Target, a TPM domain-containing protein from Bdellovibrionota: MRSPKVEGASEEHEPTPILRALRFVAKKSTGEVRVHVSRDRFEKDPMGTALRLFEEFGMTRTTDRNAVLVYLNRATRRFAVIADEGVHRAVGQKYWDGLAANFSEDLRGTHFENAIALLVFSVGTTLAKKFPRD

Starting design, an 87-residue minibinder: SEQLLRDVKEVFPDEPEAIELFKKLLAQKTDAGEIVKTEEKVEGNKKFLIYRKLDGSSAHVMIQLVDKDGKIKLMAILGQIKDPGEN

A model of the two together, with the target as the first chain:
């Protein structure tokens, strides 16, 4: 599993909003949400990279095909969000239209880490409602 | 949005820290302008949905990968990171 690593330094401090959001949503659903941050300035195909990572992380192996990967390349400033087929079956197209529009607005209206945390909450609460844990 | 906040409260009824984090994130953003779907096109097993700001500038693209029966096998959203206030 290759999630973004938040290294604990000798001086402990508050986790990032993304990590906190990921921790909260993971408790509530059987779906998986991951955020992967790259700094590879030579990457040319963010969708292809995200799809490869989705497979390498084993994200197609959830029982309900309900994993979501948020991929971000800080060097190229490009992103890809990948959702497996089970999420679409549960939510439908209008959900995706709204999610994508809100995320693009948030990326322009706040710092990108906050926008990703908002995206994680949005996807994660939906997964919790459609695929509750326990 | 108001609906998402209600959903967060419903999902995290006994976790006030989650609700407070979410509220803080909402409070820190500014309006960036409306984004609308302007175009759809199909190329092979891919359906492209193109989203733009009202001034016509590009926002993001959604790609749906479909199987032979037209069922969506995977959804992708692609775009660029912008600084706040950038088109």
């Amino acid at each position: 599993m290759r999630s973004p690593k938040v290294e604990g330094a000798s001086e402990e401090h508050e986790p990032t909003p993304i990590l906190r959001a990921l921790r909260f949503v993971a408790k509530k659903s059987t779906g998986e949400v991951r955020v992967h941050v790259s700094r590879d300035r030579f990457e040319k195909d963010p969708m292809g990279t995200a799809l490869r990572l989705f497979e390498e992380f084993g994200m197609t192996r959830t029982t309900d095909r309900n994993a979501v990967l948020v991929y971000l390349n800080r060097a190229t400033r490009r992103f890809a969000v990948i959702a497996d087929e089970g999420v679409h079956r549960a939510v439908g197209q209008k959900y995706w239209d709204g999610l994508a529009a809100n995320f693009s607005e948030d990326l322009r209206g706040t710092h990108f880490e906050n926008a990703i945390a908002l995206l994680v909450f949005s996807v994660g609460t939906t997964l919790a409602k459609k695929f509750p844990r326990d | 949005s108001e609906q998402l906040l209600r959903d967060v409260k419903e999902v995290f009824p006994d976790e006030p820290e989650a609700i407070e984090l979410f509220k803080k994130l909402l409070a820190q953003k500014t309006d960036a302008g409306e984004i609308v779907k302007t175009e759809e096109k199909v190329e092979g097993n891919k359906k492209f949905l193109i989203y733009r700001k009202l001034d016509g500038s590009s926002a993001h693209v959604m790609i749906q990968l479909v199987d032979k029966d037209g069922k969506i096998k995977l959804m992708a959203i692609l775009g660029q990171i912008k600084d706040p206030g950038e088109n």

The site had two main parts. The binder's two helices lay against a largely nonpolar helical face of the target, including Phe24, Leu118 and Phe121. The binder's fourth strand paired with the target strand around Phe79, Val81 and Ala83, while nearby binder side chains reached the target helix bearing Trp96 and Ser104. All structures were computed, and every verdict on binding came from a prediction of the interface, not a measurement.

## Candidate 1: Thr30Ser

With Thr30Ser, the binder was predicted to bind about as strongly as before. Both residues, in a binder loop, made the same hydrogen bonds to the backbone of target Gly109, so threonine's methyl group seemed dispensable. The starting sequence remained the working design.

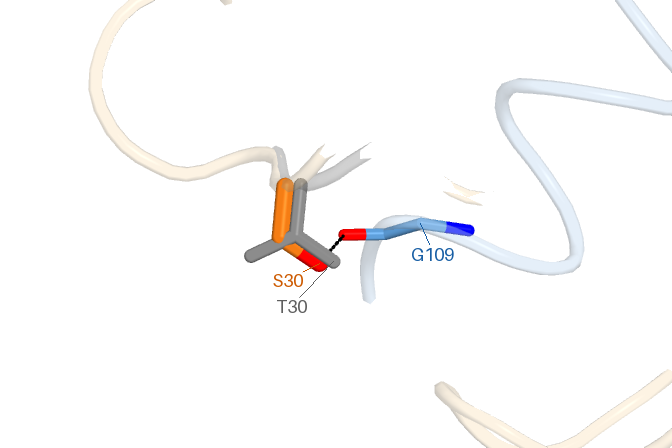
Thr30Ser beside target Gly109, with the old side chain gray, the new one orange and target residues blue. Each close-up shows one of several predicted models, with close polar atoms joined by dashes; some don't hold up in repeat predictions, and the text doesn't count them.

## Candidate 2: Ile81Met

Under Ile81Met, the modelled hold on the target loosened. On the fourth strand, methionine kept isoleucine's packing against target Leu72, Arg77 and Phe112 and its backbone bonds to Arg77. The contacts therefore did not explain the loss.

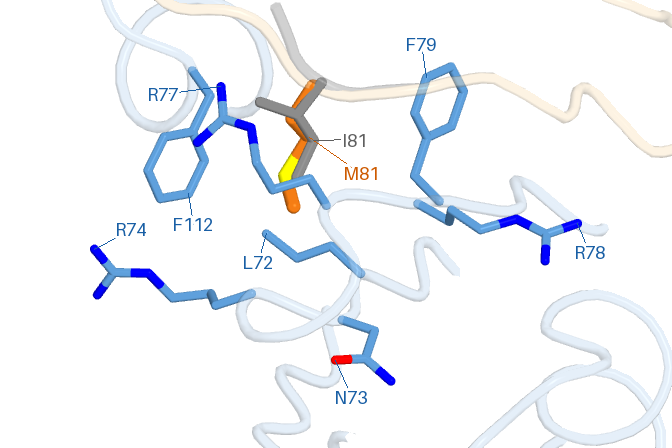
Ile81Met among target Leu72, Arg77 and Phe112.

## Candidate 3: Lys73Ala

The binder with Lys73Ala was expected to bind less avidly than the working design. This fourth-strand lysine had made a salt bridge and a backbone hydrogen bond with target Glu85. Alanine only grazed target Asp84 and Glu85, suggesting that an anchor for the strand pairing had gone.

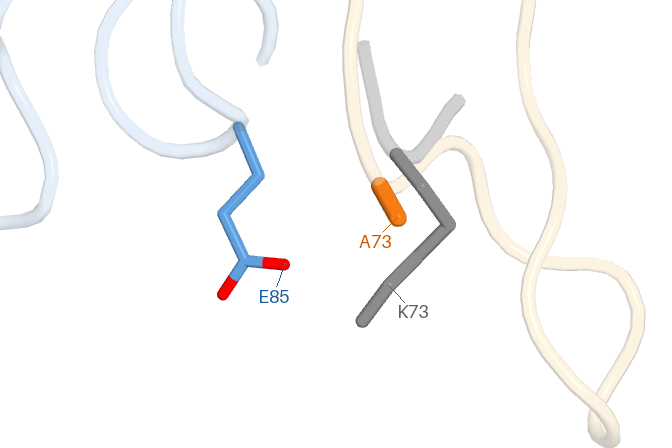
Lys73Ala beside target Glu85.

## Candidate 4: Met75Phe

For Met75Phe, the predicted binding outlook was negative. The fourth-strand backbone bond to target Ala83 survived, but the side chain traded packing on target Trp96 for His88. A rigid ring probably fitted this space less well than flexible methionine.

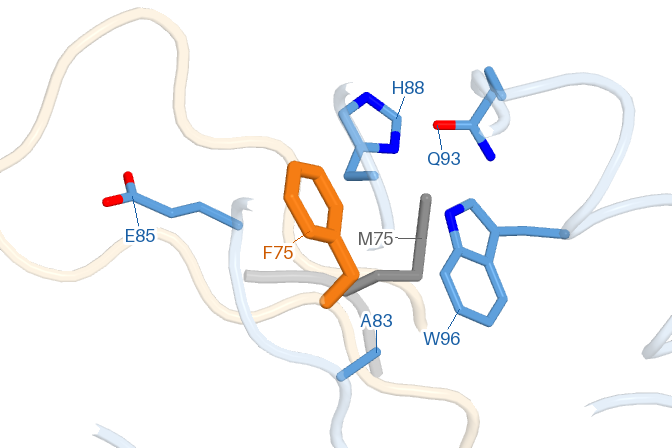
Met75Phe near target Ala83, His88 and Trp96.

## Candidate 5: Asp7Gln

The Asp7Gln variant roughly matched the working design in computed affinity. Neutral glutamine gave up the first helix's salt bridge to target Lys129 and merely brushed that residue and Thr125. The charge pair apparently added little, as is common where water competes for the charges.

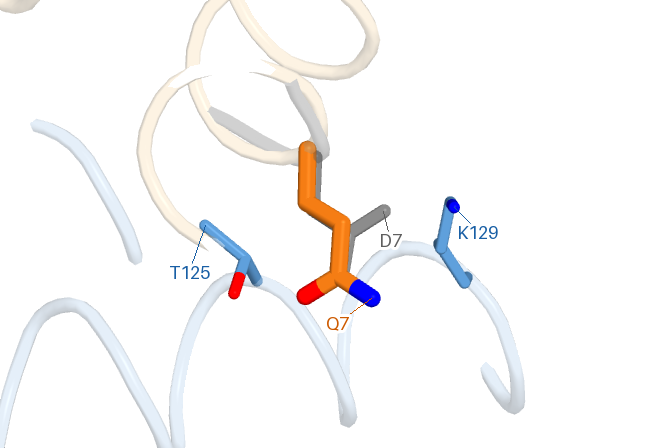
Asp7Gln near target Thr125 and Lys129.

## Candidate 6: Leu4Ala

Given Leu4Ala, the binder was predicted to bind less strongly. Leucine, early in the first helix, had rested on target Ser122, whereas alanine made no lasting contact. A backbone bond between binder Gly85 and target Arg108 also disappeared, so the cost could not be assigned to the local packing alone.

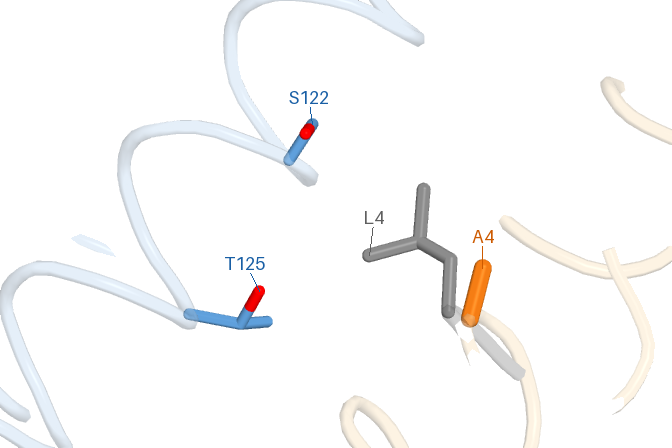
Leu4Ala near target Ser122 and Thr125.

## Candidate 7: Leu25Asn

With Leu25Asn, the predicted hold loosened greatly. From the second helix, leucine had packed against target Asn114, Ala117, Leu118 and Phe121. The binder shifted, and asparagine instead touched target Asn102 and hydrogen-bonded to Asp106. A polar amide was probably a poor match for the greasy patch that leucine had covered.

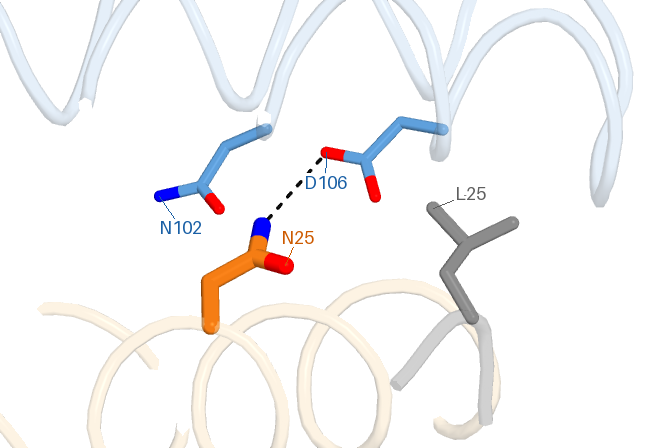
Leu25Asn near target Asn102 and Asp106, with the old binder overlaid on the new pose.

## Candidate 8: Ile81Val

The binder with Ile81Val was expected to bind less avidly. Valine kept the backbone bonds to target Arg77, but exchanged packing on target Leu72 and Phe112 for Phe79 and Leu107. Since methionine had also fallen short, isoleucine's combination of length and branching seemed to matter.

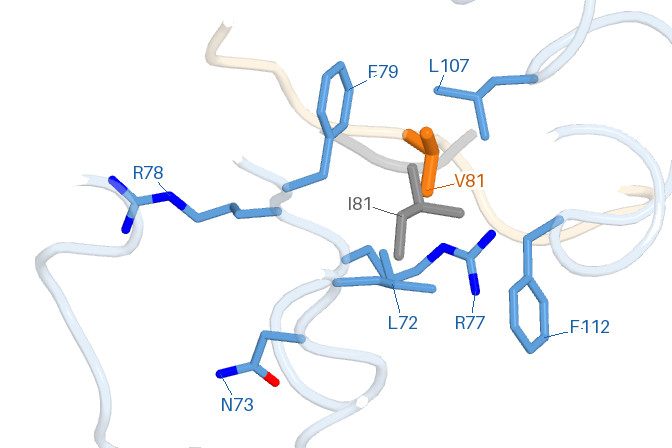
Ile81Val among target Leu72, Arg77, Phe79, Leu107 and Phe112.

## Candidate 9: Phe22Val

For Phe22Val, the computed outlook was positive. This second-helix residue kept its contact with target Phe121 and gave up Leu118. Elsewhere, binder Leu4 gained target Phe121 and binder Ile77 gained target Trp96, although some helical contacts were lost. The smaller side chain may have let the binder settle more comfortably. This candidate became the working design.

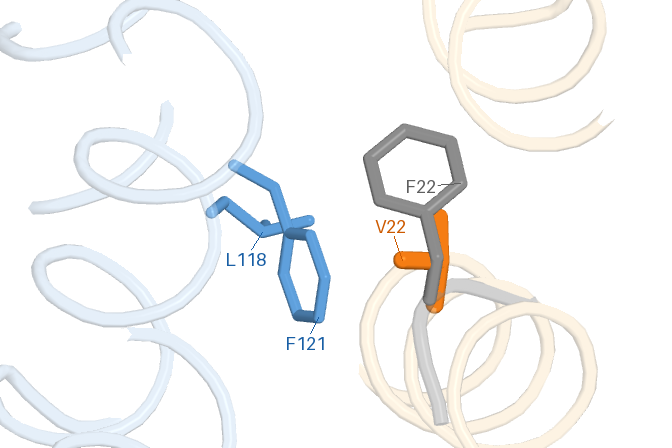
Phe22Val beside target Leu118 and Phe121.

## Candidate 10: Leu25Phe

Predicted affinity of the Leu25Phe variant fell far below that of the new working design. The ring kept target Asn114, Ala117 and Leu118 and added Pro17, but the following binder loop lost its packing on target Thr110 and a backbone bond to Gly109. Taken with asparagine, this suggested a position sensitive to size as well as polarity.

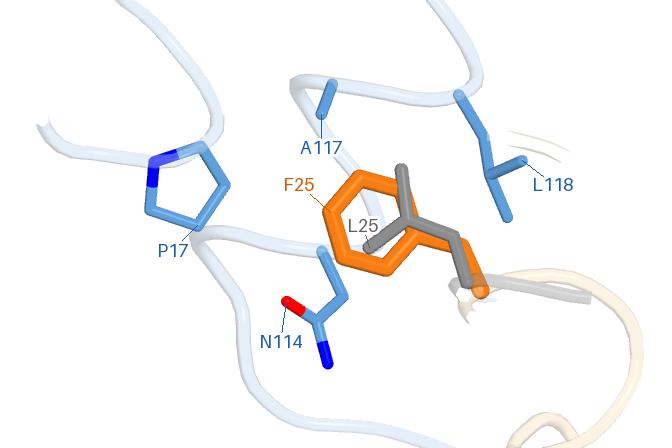
Leu25Phe among target Pro17, Asn114, Ala117 and Leu118.

## Candidate 11: Gln64Met

Carrying Gln64Met, the binder was predicted to bind much less strongly. Glutamine on the third strand had hydrogen-bonded to target Gln93, against which methionine could only pack. The missing polar partner plausibly contributed, as did lost contacts between the binder's tail and target Arg108 and Thr110.

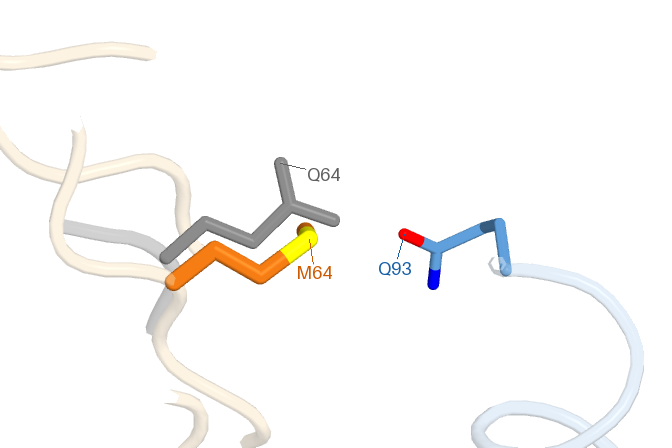
Gln64Met beside target Gln93.

## Candidate 12: Met75Trp

With Met75Trp, the modelled hold loosened sharply. Methionine had packed on target His88 and Trp96 and made a backbone bond to Ala83. Tryptophan lost all three and only skimmed target Ala80 and Val81. As with phenylalanine, aromatic bulk seemed hard to accommodate, and this larger ring apparently disturbed the strand pairing.

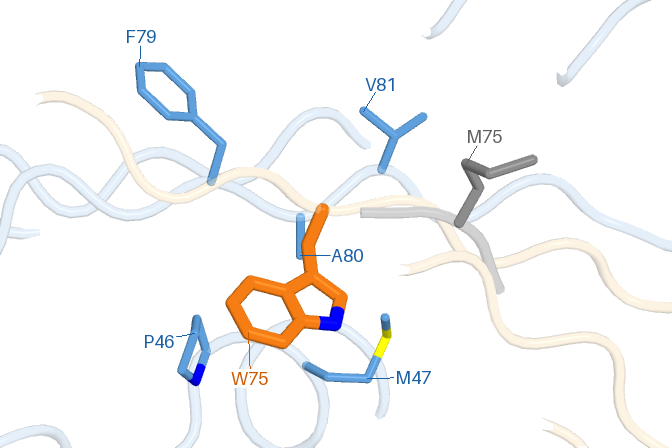
Met75Trp near target Ala80 and Val81, with the old binder overlaid on the new pose.

## Candidate 13: Leu26Phe

The binder with Leu26Phe was expected to bind far less avidly. Both side chains, late in the second helix, packed on target Leu118, while binder Lys82 and Gly85 lost touch with target Arg108. Crowding was possible, but the local contacts offered no explanation for so large a drop.

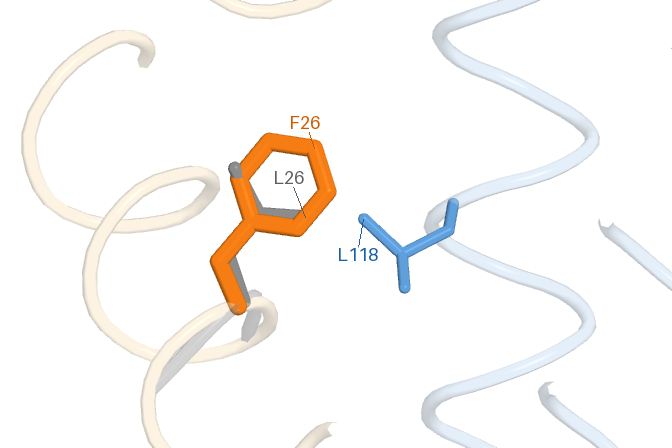
Leu26Phe beside target Leu118.

## Candidate 14: His60Phe

For His60Phe, the predicted outlook was about neutral. Histidine on the third strand had packed on target Ala100 and hydrogen-bonded to Ser104. Phenylalanine covered both, plus Ala101, so broader packing may have offset the lost bond. The substitution was not kept.

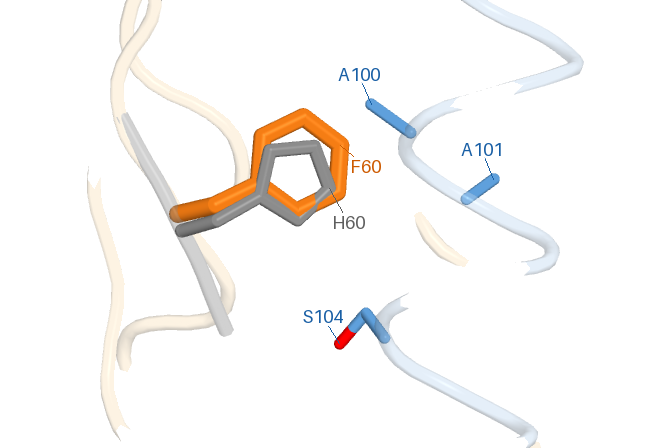
His60Phe against target Ala100, Ala101 and Ser104.

## Candidate 15: Leu78Phe

The Leu78Phe variant had much lower computed affinity. Leucine on the fourth strand had packed on target Met47 and Ala80, whereas the ring lay against Pro46 and Arg78. Binder Lys73 also lost its salt bridge to target Glu85, hinting that the bulk had unsettled the paired strand.

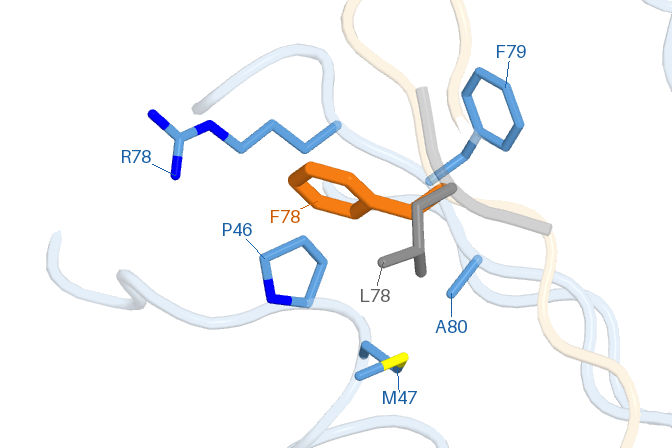
Leu78Phe among target Pro46, Met47, Arg78 and Ala80.

## Candidate 16: Lys53Phe

Given Lys53Phe, the binder was predicted to bind more strongly. Lysine on the second strand had placed its positive charge near target Arg108. Phenylalanine packed on that arginine and on Ser104, probably replacing repulsion with a favorable contact, since aromatic rings pair well with arginine. The gain came despite binder His60 losing target Ala100 and Ser104. Lys53Phe joined Phe22Val in the working design.

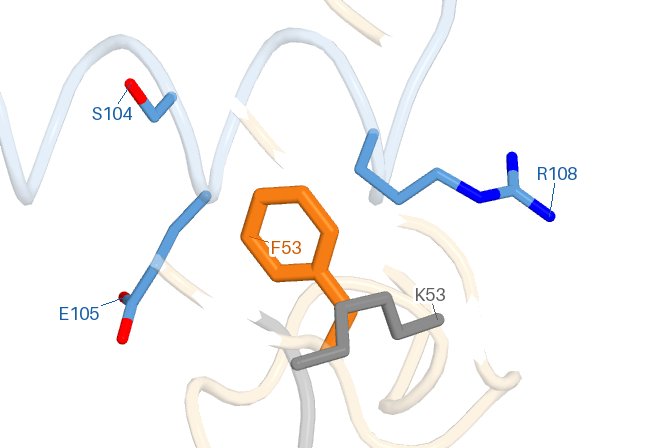
Lys53Phe near target Ser104, Glu105 and Arg108, with the old binder overlaid on the new pose.

## Candidate 17: Asp83Ala

With Asp83Ala, the predicted hold was essentially unchanged. Aspartate in the binder's tail had formed a salt bridge with target Arg77, which alanine scarcely reached. This peripheral charge pair seemed expendable, and the working design stayed as it was.

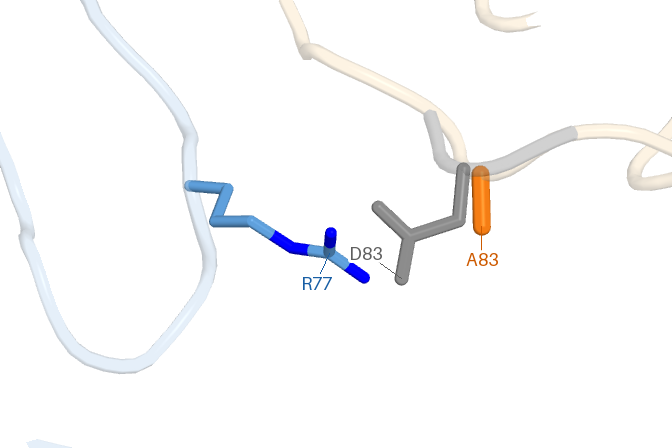
Asp83Ala beside target Arg77.

## Candidate 18: Leu4Pro

The binder with Leu4Pro was expected to bind about as avidly as the working design. Leucine had by now packed on target Leu118, Phe121 and Ser122, and proline made no persistent contact. The contacts did not explain why this was tolerated when alanine, in the starting sequence, had carried a cost. Leucine was retained.

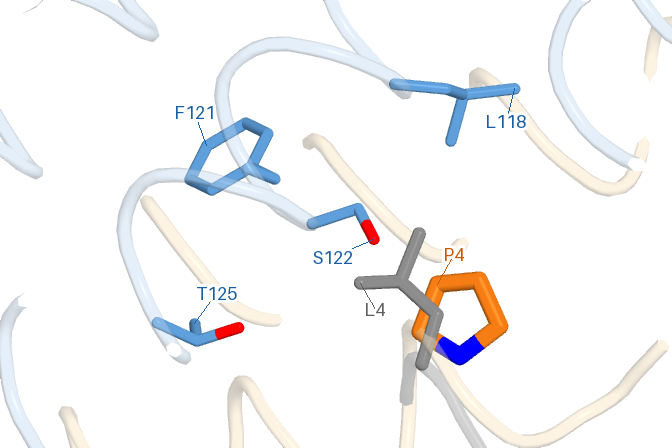
Leu4Pro near target Leu118, Phe121 and Ser122.

## The resulting design

The best design overall carried Phe22Val and Lys53Phe. It had a confidently modelled interface and was predicted to bind far better than the start.

Final sequence: SEQLLRDVKEVFPDEPEAIELVKKLLAQKTDAGEIVKTEEKVEGNKKFLIYRFLDGSSAHVMIQLVDKDGKIKLMAILGQIKDPGEN

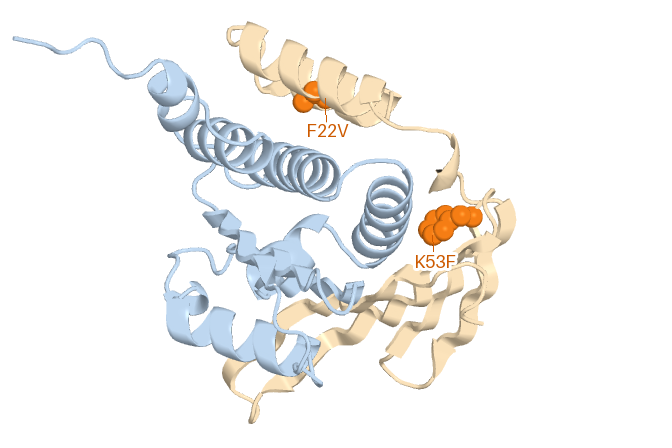
The final complex, with the target pale blue, the binder pale orange and the substituted side chains as orange spheres.

## What the target wanted

On the target's helical face around Leu118 and Phe121, the predictions favored modest aliphatic side chains: valine at binder position 22 and leucine at 25 and 26. Phenylalanine was less favorable at all three, as was asparagine at 25.

Along the paired strand, they favored Lys73 opposite target Glu85, flexible Met75 by target Trp96, Leu78 on target Met47, and isoleucine at 81 over methionine or valine. On the neighboring binder strand, glutamine at 64, able to hydrogen-bond, was preferred to methionine. The one added ring that helped was at binder position 53, where it replaced a positive charge facing target Arg108.

Binder positions 7, 30, 60 and 83 tolerated the substitutions tried, and position 4 gave mixed evidence. The changes to avoid, by these predictions, were aromatic bulk at 25, 26, 75 and 78, a polar residue at 25, and removal of the polar side chains at 64 and 73.